# Shaping a nanobody against FliW

The starting design is a nanobody that sits against the flagellar assembly factor FliW of Clostridioides difficile, mainly through its CDR2 and CDR3 loops.

Target sequence: MMKITLKKGILGFENLKEYELLDIENEDILKEFNSTEEDCIGFIVVSPFEIIKEYEIVLNQETIEKLEVKSPNDIMLLNIITVGQTLEESTVNMKAPIVINVRNNCGMQIILQDEEYSIWHPLLRGDGGC

Starting binder: EVQLVESGGGLVQPGGSLRLSCAASGFTISDYATSWVRQAPGKGLEWIGRINLRGRTYYNPSLESLVTISRDNSKNTLYLQMNSLRAEDTATYYCARDADPGPIILGIGGLDVWGQGTTVTVSS

Co-folded model of the target and the binder:
Amino acid sequence: MMKITLKKGILGFENLKEYELLDIENEDILKEFNSTEEDCIGFIVVSPFEIIKEYEIVLNQETIEKLEVKSPNDIMLLNIITVGQTLEESTVNMKAPIVINVRNNCGMQIILQDEEYSIWHPLLRGDGGC
Amino acid sequence: EVQLVESGGGLVQPGGSLRLSCAASGFTISDYATSWVRQAPGKGLEWIGRINLRGRTYYNPSLESLVTISRDNSKNTLYLQMNSLRAEDTATYYCARDADPGPIILGIGGLDVWGQGTTVTVSS
Repeated sequence: MMKITLKKGILGFENLKEYELLDIENEDILKEFNSTEEDCIGFIVVSPFEIIKEYEIVLNQETIEKLEVKSPNDIMLLNIITVGQTLEESTVNMKAPIVINVRNNCGMQIILQDEEYSIWHPLLRGDGGC
Repeated sequence: EVQLVESGGGLVQPGGSLRLSCAASGFTISDYATSWVRQAPGKGLEWIGRINLRGRTYYNPSLESLVTISRDNSKNTLYLQMNSLRAEDTATYYCARDADPGPIILGIGGLDVWGQGTTVTVSS
């Protein structure tokens, strides 16, 4: 369990700043990202590198300063999943990662300028594997 | 010896175009991400953009419409194409190798090997 403070809240939930990141039993890549301020508010998240192996982002100066980033190795990324009617219909917002500095546990959601990343990227490409 | 050497700078009129070259030696340019950076007289460093190992480019949004970065792996050379140049584009232009070619790009803060620079002057 890891506690995260957002310097800038999640879109649509901007007033919620305090979160905890929780492992899901028997899940390798999916985690829960739950508000500690509102019991009913939480998200399922995934590392974007599990979805697009060559995922790459540029942090702007505002983000670097707000999160006090000193090294690329300080950064963990989490992307929010929108659950569809089935897991096969679920999508990942690849355009708006949550950027977390693991040295101070501060984060913020950013919007990428790259036109190639989608807010509705499929979570699954096939029968659970390669 | 690991080295980057820029060339192609010079005097150009406003509205003109210029292509800068950056020759790498002592390492294979396609094994690293590499960037272009500039410094106007009396100003700080300004990151222009980056090309990663697979040839994908990222740009400073303020410069994106003016520049294009490319790489020729057979010549071990990085290029910066600049168009519609203005007086404020007068600067020394550097190429630099990223110390960590990973997926999180911090711009200038991640660059370890620098060329000595080539000067571009945009003037009538």

Numbering is sequential along each chain and follows no antibody scheme. In CDR3, binder P103 and I105 form backbone hydrogen bonds with the target, while I104 and L106 cover a hydrophobic patch around target L59 and P72. In CDR2, binder R50, R54 and R56 form salt bridges with an acidic patch: target E54, E56, D114 and E116.

All structures and binding effects here are model predictions, not experimental findings. Each round modifies the working design, the best one so far.

## 1. P103N and L106Q

Is the variant with P103N and L106Q predicted to bind more strongly than the starting design?

Prediction: No, far more weakly. Binder P103 originally rests against target F49 and E56, and binder L106 against a patch including target L59, I64 and V69. The variant has no reliable pose and is dropped. Polar amides probably suit these surfaces poorly, though their effects are not separated here.

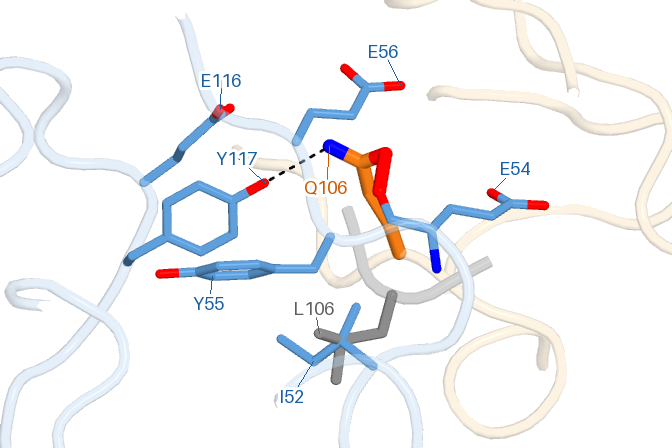
L106Q with the earlier binder superimposed, showing the old side chain in gray, the new in orange, and target residues including E54, Y55 and E56 in blue. Only one of the repeated predictions is pictured each time, with dashes for its possible hydrogen bonds; a bond that most other predictions lack is treated as absent in the text.

## 2. N52R and L106Q

If N52R and L106Q are made, does modelled binding suffer?

Prediction: Yes, severely. In the starting design, which stays, binder N52 hydrogen-bonds to target E56 and binder L106 supplies hydrophobic packing. No dependable pose emerges with both replaced, and either change could be responsible.

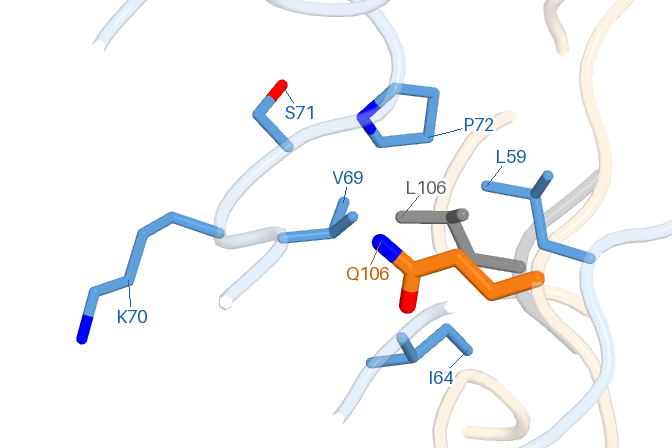
L106Q beside target L59, I64, V69 and P72.

## 3. Y58R and I104F

If you try Y58R and I104F, what outcome for binding do you anticipate?

Prediction: An improvement. Binder Y58 contacts target E56 and V58; arginine forms salt bridges with target E56, D114 and E116 and a hydrogen bond to Y117. Binder F104 trades target L59 for F49, and binder D100 gains contact with target P72. Positive charge plausibly suits the acidic patch, but this pair alone cannot assign credit. Both replacements enter the working design.

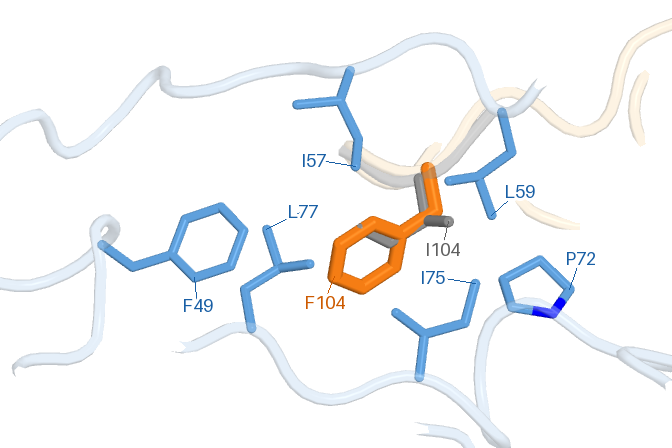
I104F among target F49, I57, L59, P72, I75 and L77.

## 4. T34M and I108P

What is the expected affinity change with T34M and I108P?

Prediction: None to speak of. Neither position touches the target consistently, before or after, which may explain the tolerance despite some altered contacts elsewhere. Neither replacement is kept.

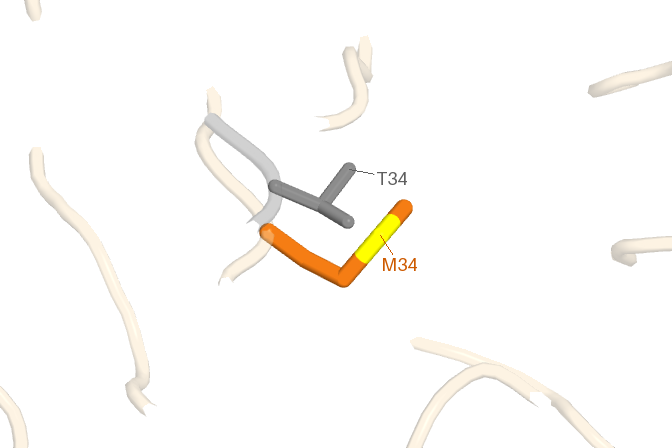
T34M, with no target residue close enough to draw.

## 5. R58H and D100L

Are R58H and D100L predicted to give a stronger binder than the working design?

Prediction: No, a much weaker one. The variant cannot be placed reliably and is discarded. Largely neutral histidine is unlikely to reproduce the salt bridges of binder R58, while leucine removes a polar group beside target P72. Either could matter.

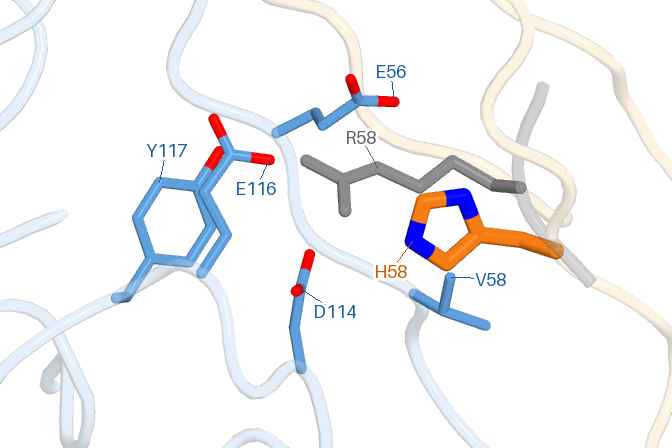
R58H near target E56, V58, D114, E116 and Y117.

## 6. P103I

If P103I is made, does computed binding suffer?

Prediction: Yes, it does. Binder P103 touches target F49 and shares a backbone hydrogen bond with target I57. Isoleucine loses both as the pose shifts, lying instead against target I57, L59, P72, I75 and L77. Proline, which stays, may help keep the loop in register.

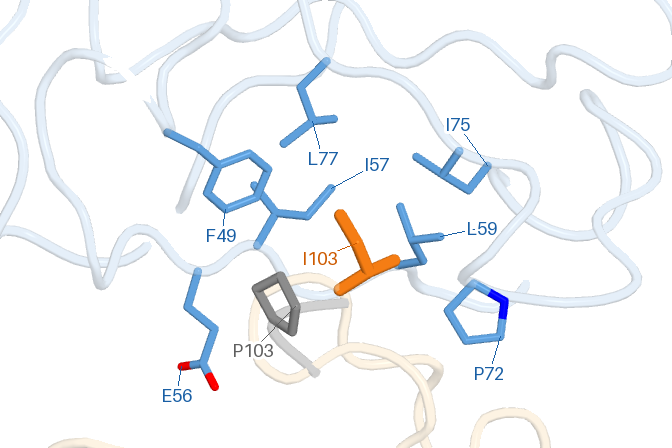
P103I with target F49, I57, L59, P72, I75 and L77.

## 7. D100K

What do you anticipate for binding if you try D100K?

Prediction: A steep decline. Binder D100 lies against target P72, whereas the lysine variant finds no convincing pose. A long, positive side chain may disturb the loop's fit, so aspartate remains.

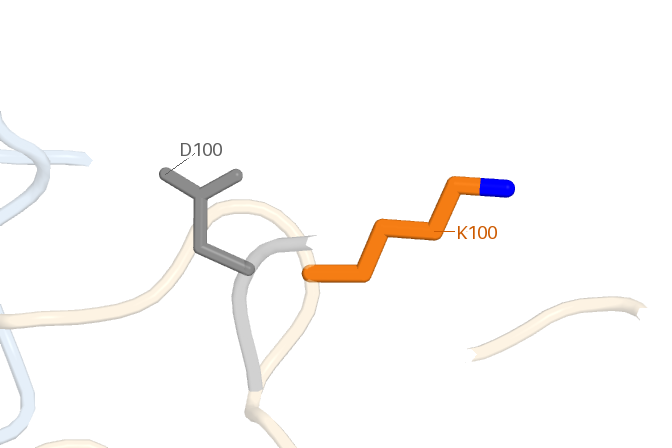
D100K with the earlier binder superimposed and no target residue within drawing range.

## 8. F104K

What affinity change is expected for F104K?

Prediction: A large decrease. Binder F104 nestles among target F49, I57, P72, I75 and L77. Lysine yields no trustworthy pose, probably because burying a charge among nonpolar residues is costly, and is rejected.

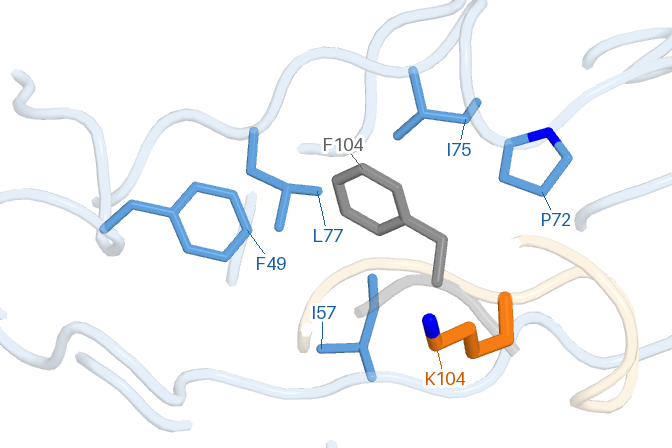
F104K beside target F49, I57, P72, I75 and L77.

## 9. G102S and F104I

Is the variant with G102S and F104I predicted to bind more strongly than the working design?

Prediction: No, about equally. Binder G102 only grazes target E56, while serine meets target P72. Binder I104 stays on the hydrophobic patch, gaining target L59 but losing I57 and P72. Binder R58 also loses its salt bridge to target D114. Gains and losses may cancel, and the working design stands.

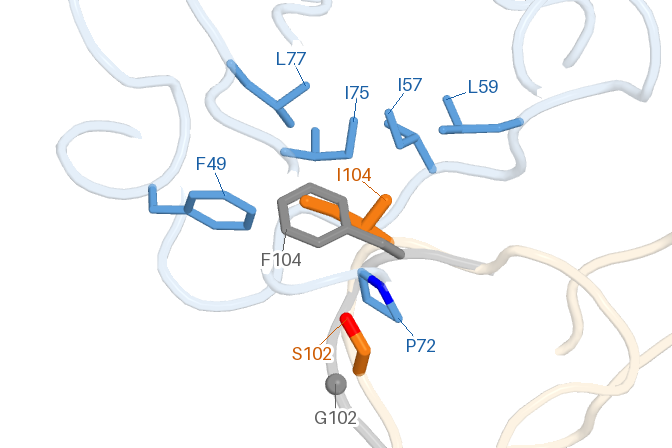
F104I and G102S with target F49, I57, L59 and P72.

## 10. L106S

If L106S is made, does modelled binding suffer?

Prediction: Yes, greatly. Binder L106 spans target L59, I64, V69, S71 and P72. Serine is presumably too small and polar to cover that surface, and no reliable pose results. Leucine stays.

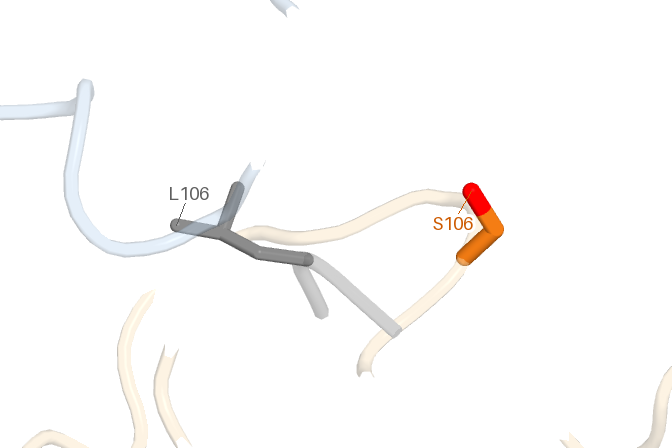
L106S with the earlier binder superimposed and no target residue near enough to draw.

## 11. D100G and F104I

If you try D100G and F104I, what do you anticipate for binding?

Prediction: A sharp decline. Binder I104 still occupies the hydrophobic patch, but G100 gives up aspartate's contact with target P72. Hydrogen bonds from binder N52 to target E56 and binder R58 to target Y117 also disappear. Glycine may loosen the loop, although this round does not isolate it. The pair is dropped.

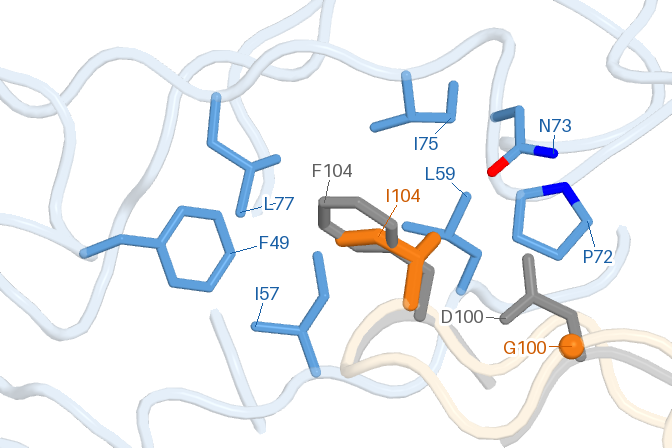
F104I and D100G with target I57, L59, P72 and N73.

## 12. R54G

What is the expected affinity change for R54G?

Prediction: A decrease. Binder R54 lies against target E54 and forms a salt bridge with it, while glycine makes no lasting contact. Losing that charge pair is the likely cost, and arginine is retained.

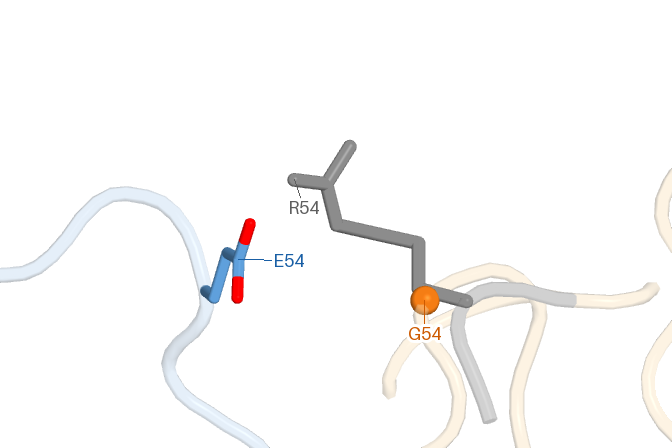
R54G beside target E54.

## 13. N52R

Is the N52R variant predicted to be a stronger binder than the working design?

Prediction: No, far weaker. Binder N52 hydrogen-bonds to target E56, but arginine leaves the pose uncertain despite its complementary charge. It may be too bulky, or be repelled by neighbouring binder arginines. Asparagine stays.

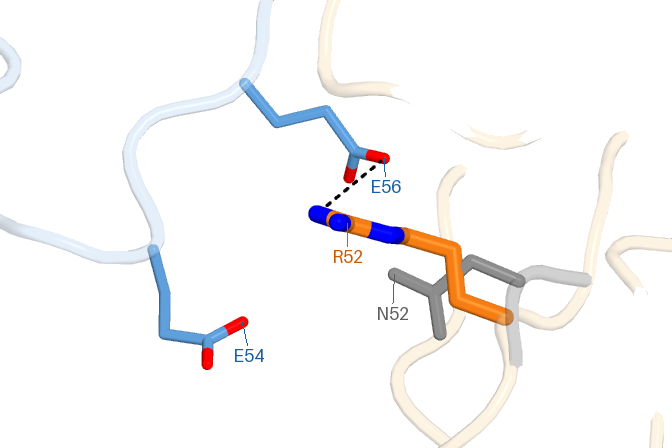
N52R near target E54 and E56.

## 14. F104I

If F104I is made alone, does computed binding suffer?

Prediction: No, it improves slightly. Isoleucine exchanges target F49 for L59 while keeping I57, P72, I75 and L77, perhaps fitting a little more neatly. It is carried forward.

The working design now differs from the start only by Y58R, which therefore accounts for the predicted gain in round 3. The result also points to D100G as the liability in round 11.

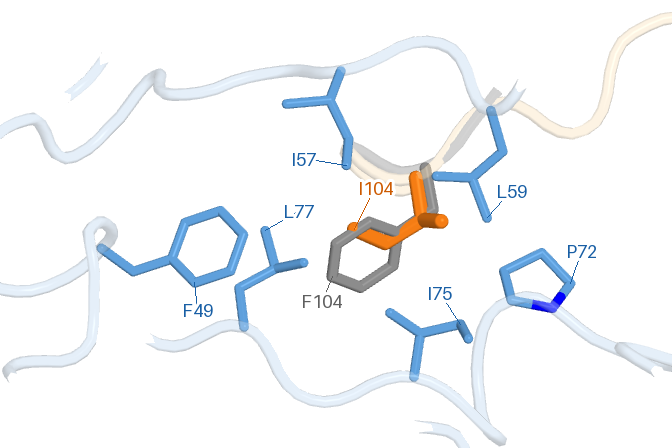
F104I among target F49, I57, L59, P72, I75 and L77.

## 15. P103H

What outcome for binding do you anticipate from P103H?

Prediction: A decline. Histidine keeps proline's contacts and adds target E54 and Y55, including a hydrogen bond to the latter's backbone. However, binder R54 loses its salt bridge to target E54. That loss, or the loss of proline's rigidity, may outweigh the additions, so proline remains.

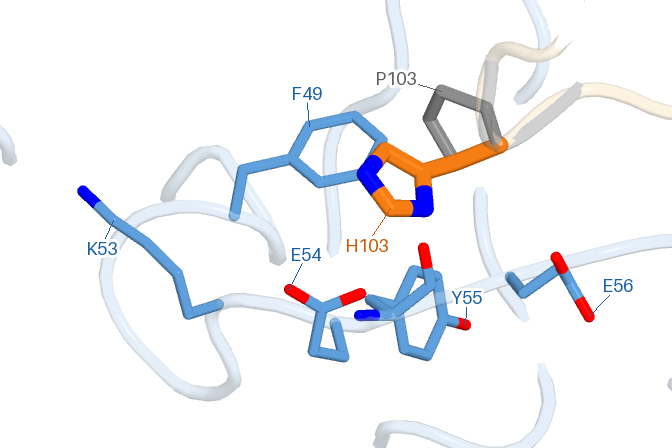
P103H beside target F49, E54, Y55 and E56.

## 16. L106I

What affinity change is expected for L106I?

Prediction: Probably a decrease. Isoleucine touches the same target residues as leucine, so those contacts offer no explanation. Branching nearer the backbone may nudge the binder, whose N52 and P103 lose interactions with target E56. Leucine is kept.

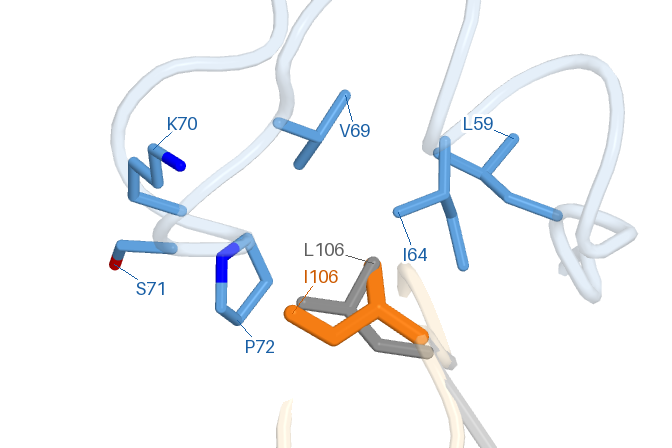
L106I against target L59, I64, V69, S71 and P72.

## 17. R58H and P103F

Are R58H and P103F predicted to give a stronger binder than the working design?

Prediction: No, a weaker one. Binder H58 hydrogen-bonds to target E56 and D114 but lacks arginine's salt bridges. Binder F103 keeps proline's contacts and reaches target E54, against which binder R54 no longer rests. Lost charge or added bulk could be responsible, and neither replacement is adopted.

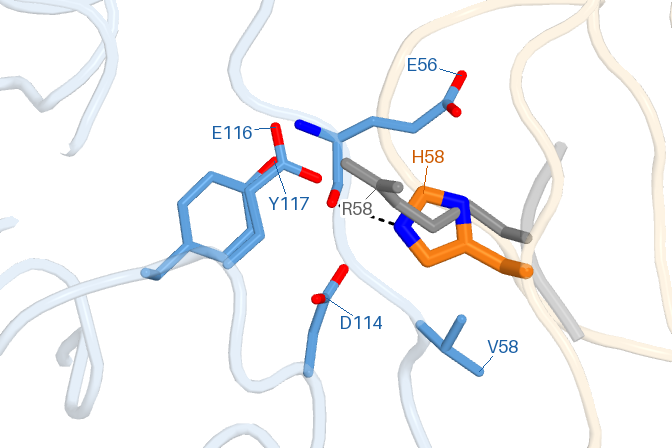
R58H with target E56, V58, D114, E116 and Y117.

## 18. R58K and D100N

If R58K and D100N are made, does modelled binding suffer?

Prediction: No, it improves. Binder R58 forms salt bridges with target E56 and E116. Lysine pairs with target D114 and E116 and hydrogen-bonds to the backbone of target E56, giving up target Y117. Binder N100 keeps aspartate's contact with target P72 and adds a hydrogen bond to target N73. These modest changes may refine the polar fit, though their shares are unknown. Both are carried forward.

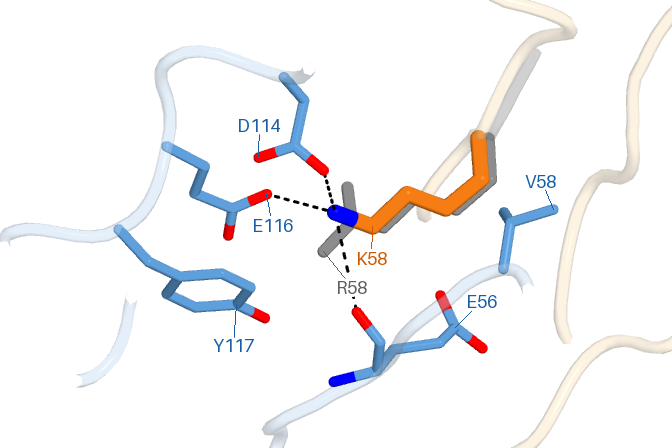
R58K near target E56, V58, D114, E116 and Y117.

## 19. A33Y and D98S

If you try A33Y and D98S, what do you anticipate for binding?

Prediction: A large decline. Neither original residue has a stable target contact, so contacts do not explain why the variant lacks a dependable pose. One or both may support the shape of the binding loops. The pair is discarded.

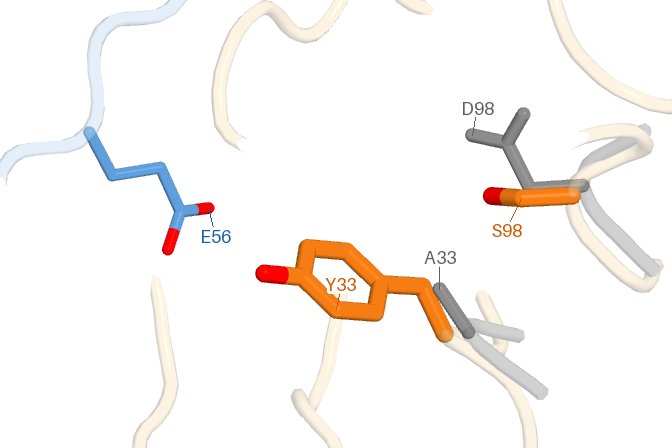
A33Y and D98S with target E56.

## The final design

The best design comes from round 18 and carries Y58K and D100N relative to the start. It is predicted to bind far better than the starting design, with a confidently modelled interface.

Final binder: EVQLVESGGGLVQPGGSLRLSCAASGFTISDYATSWVRQAPGKGLEWIGRINLRGRTKYNPSLESLVTISRDNSKNTLYLQMNSLRAEDTATYYCARDANPGPIILGIGGLDVWGQGTTVTVSS

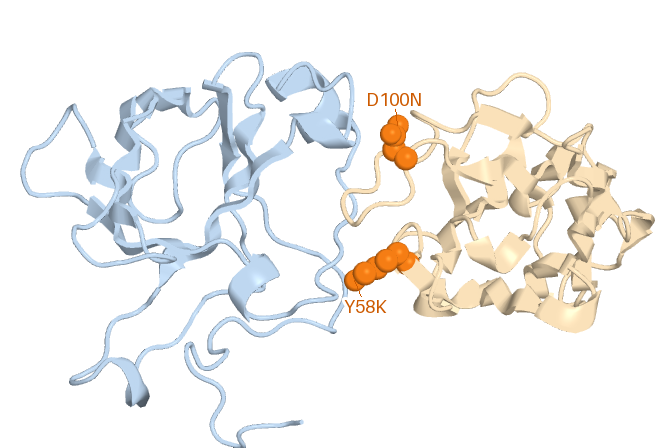
The final complex, with the target in pale blue, the binder in pale orange, and the Y58K and D100N side chains as orange spheres.

## What FliW wants from a binder

On the hydrophobic patch, the predictions favor a CDR3 that pairs its backbone with target I57 and L59 through binder P103 and I105, and supplies nonpolar side chains at 104 and 106. Isoleucine is slightly preferred to phenylalanine at binder 104, and leucine probably to isoleucine at 106. Proline fares best among the residues tried at 103.

On the acidic patch, they favor lysine or arginine at binder 58, arginine at 54 facing target E54, and the compact N52 beside target E56. Binder R50 and R56 add salt bridges, though neither is varied. Near target P72 and N73, binder 100 appears to suit a short polar side chain, asparagine or aspartate.

The predictions argue against lysine at binder 104, a small polar residue at 106, lysine or glycine at 100, arginine at 52, and A33Y combined with D98S. Positive charge appears to help only where it fits, and extra contacts need not mean stronger predicted binding.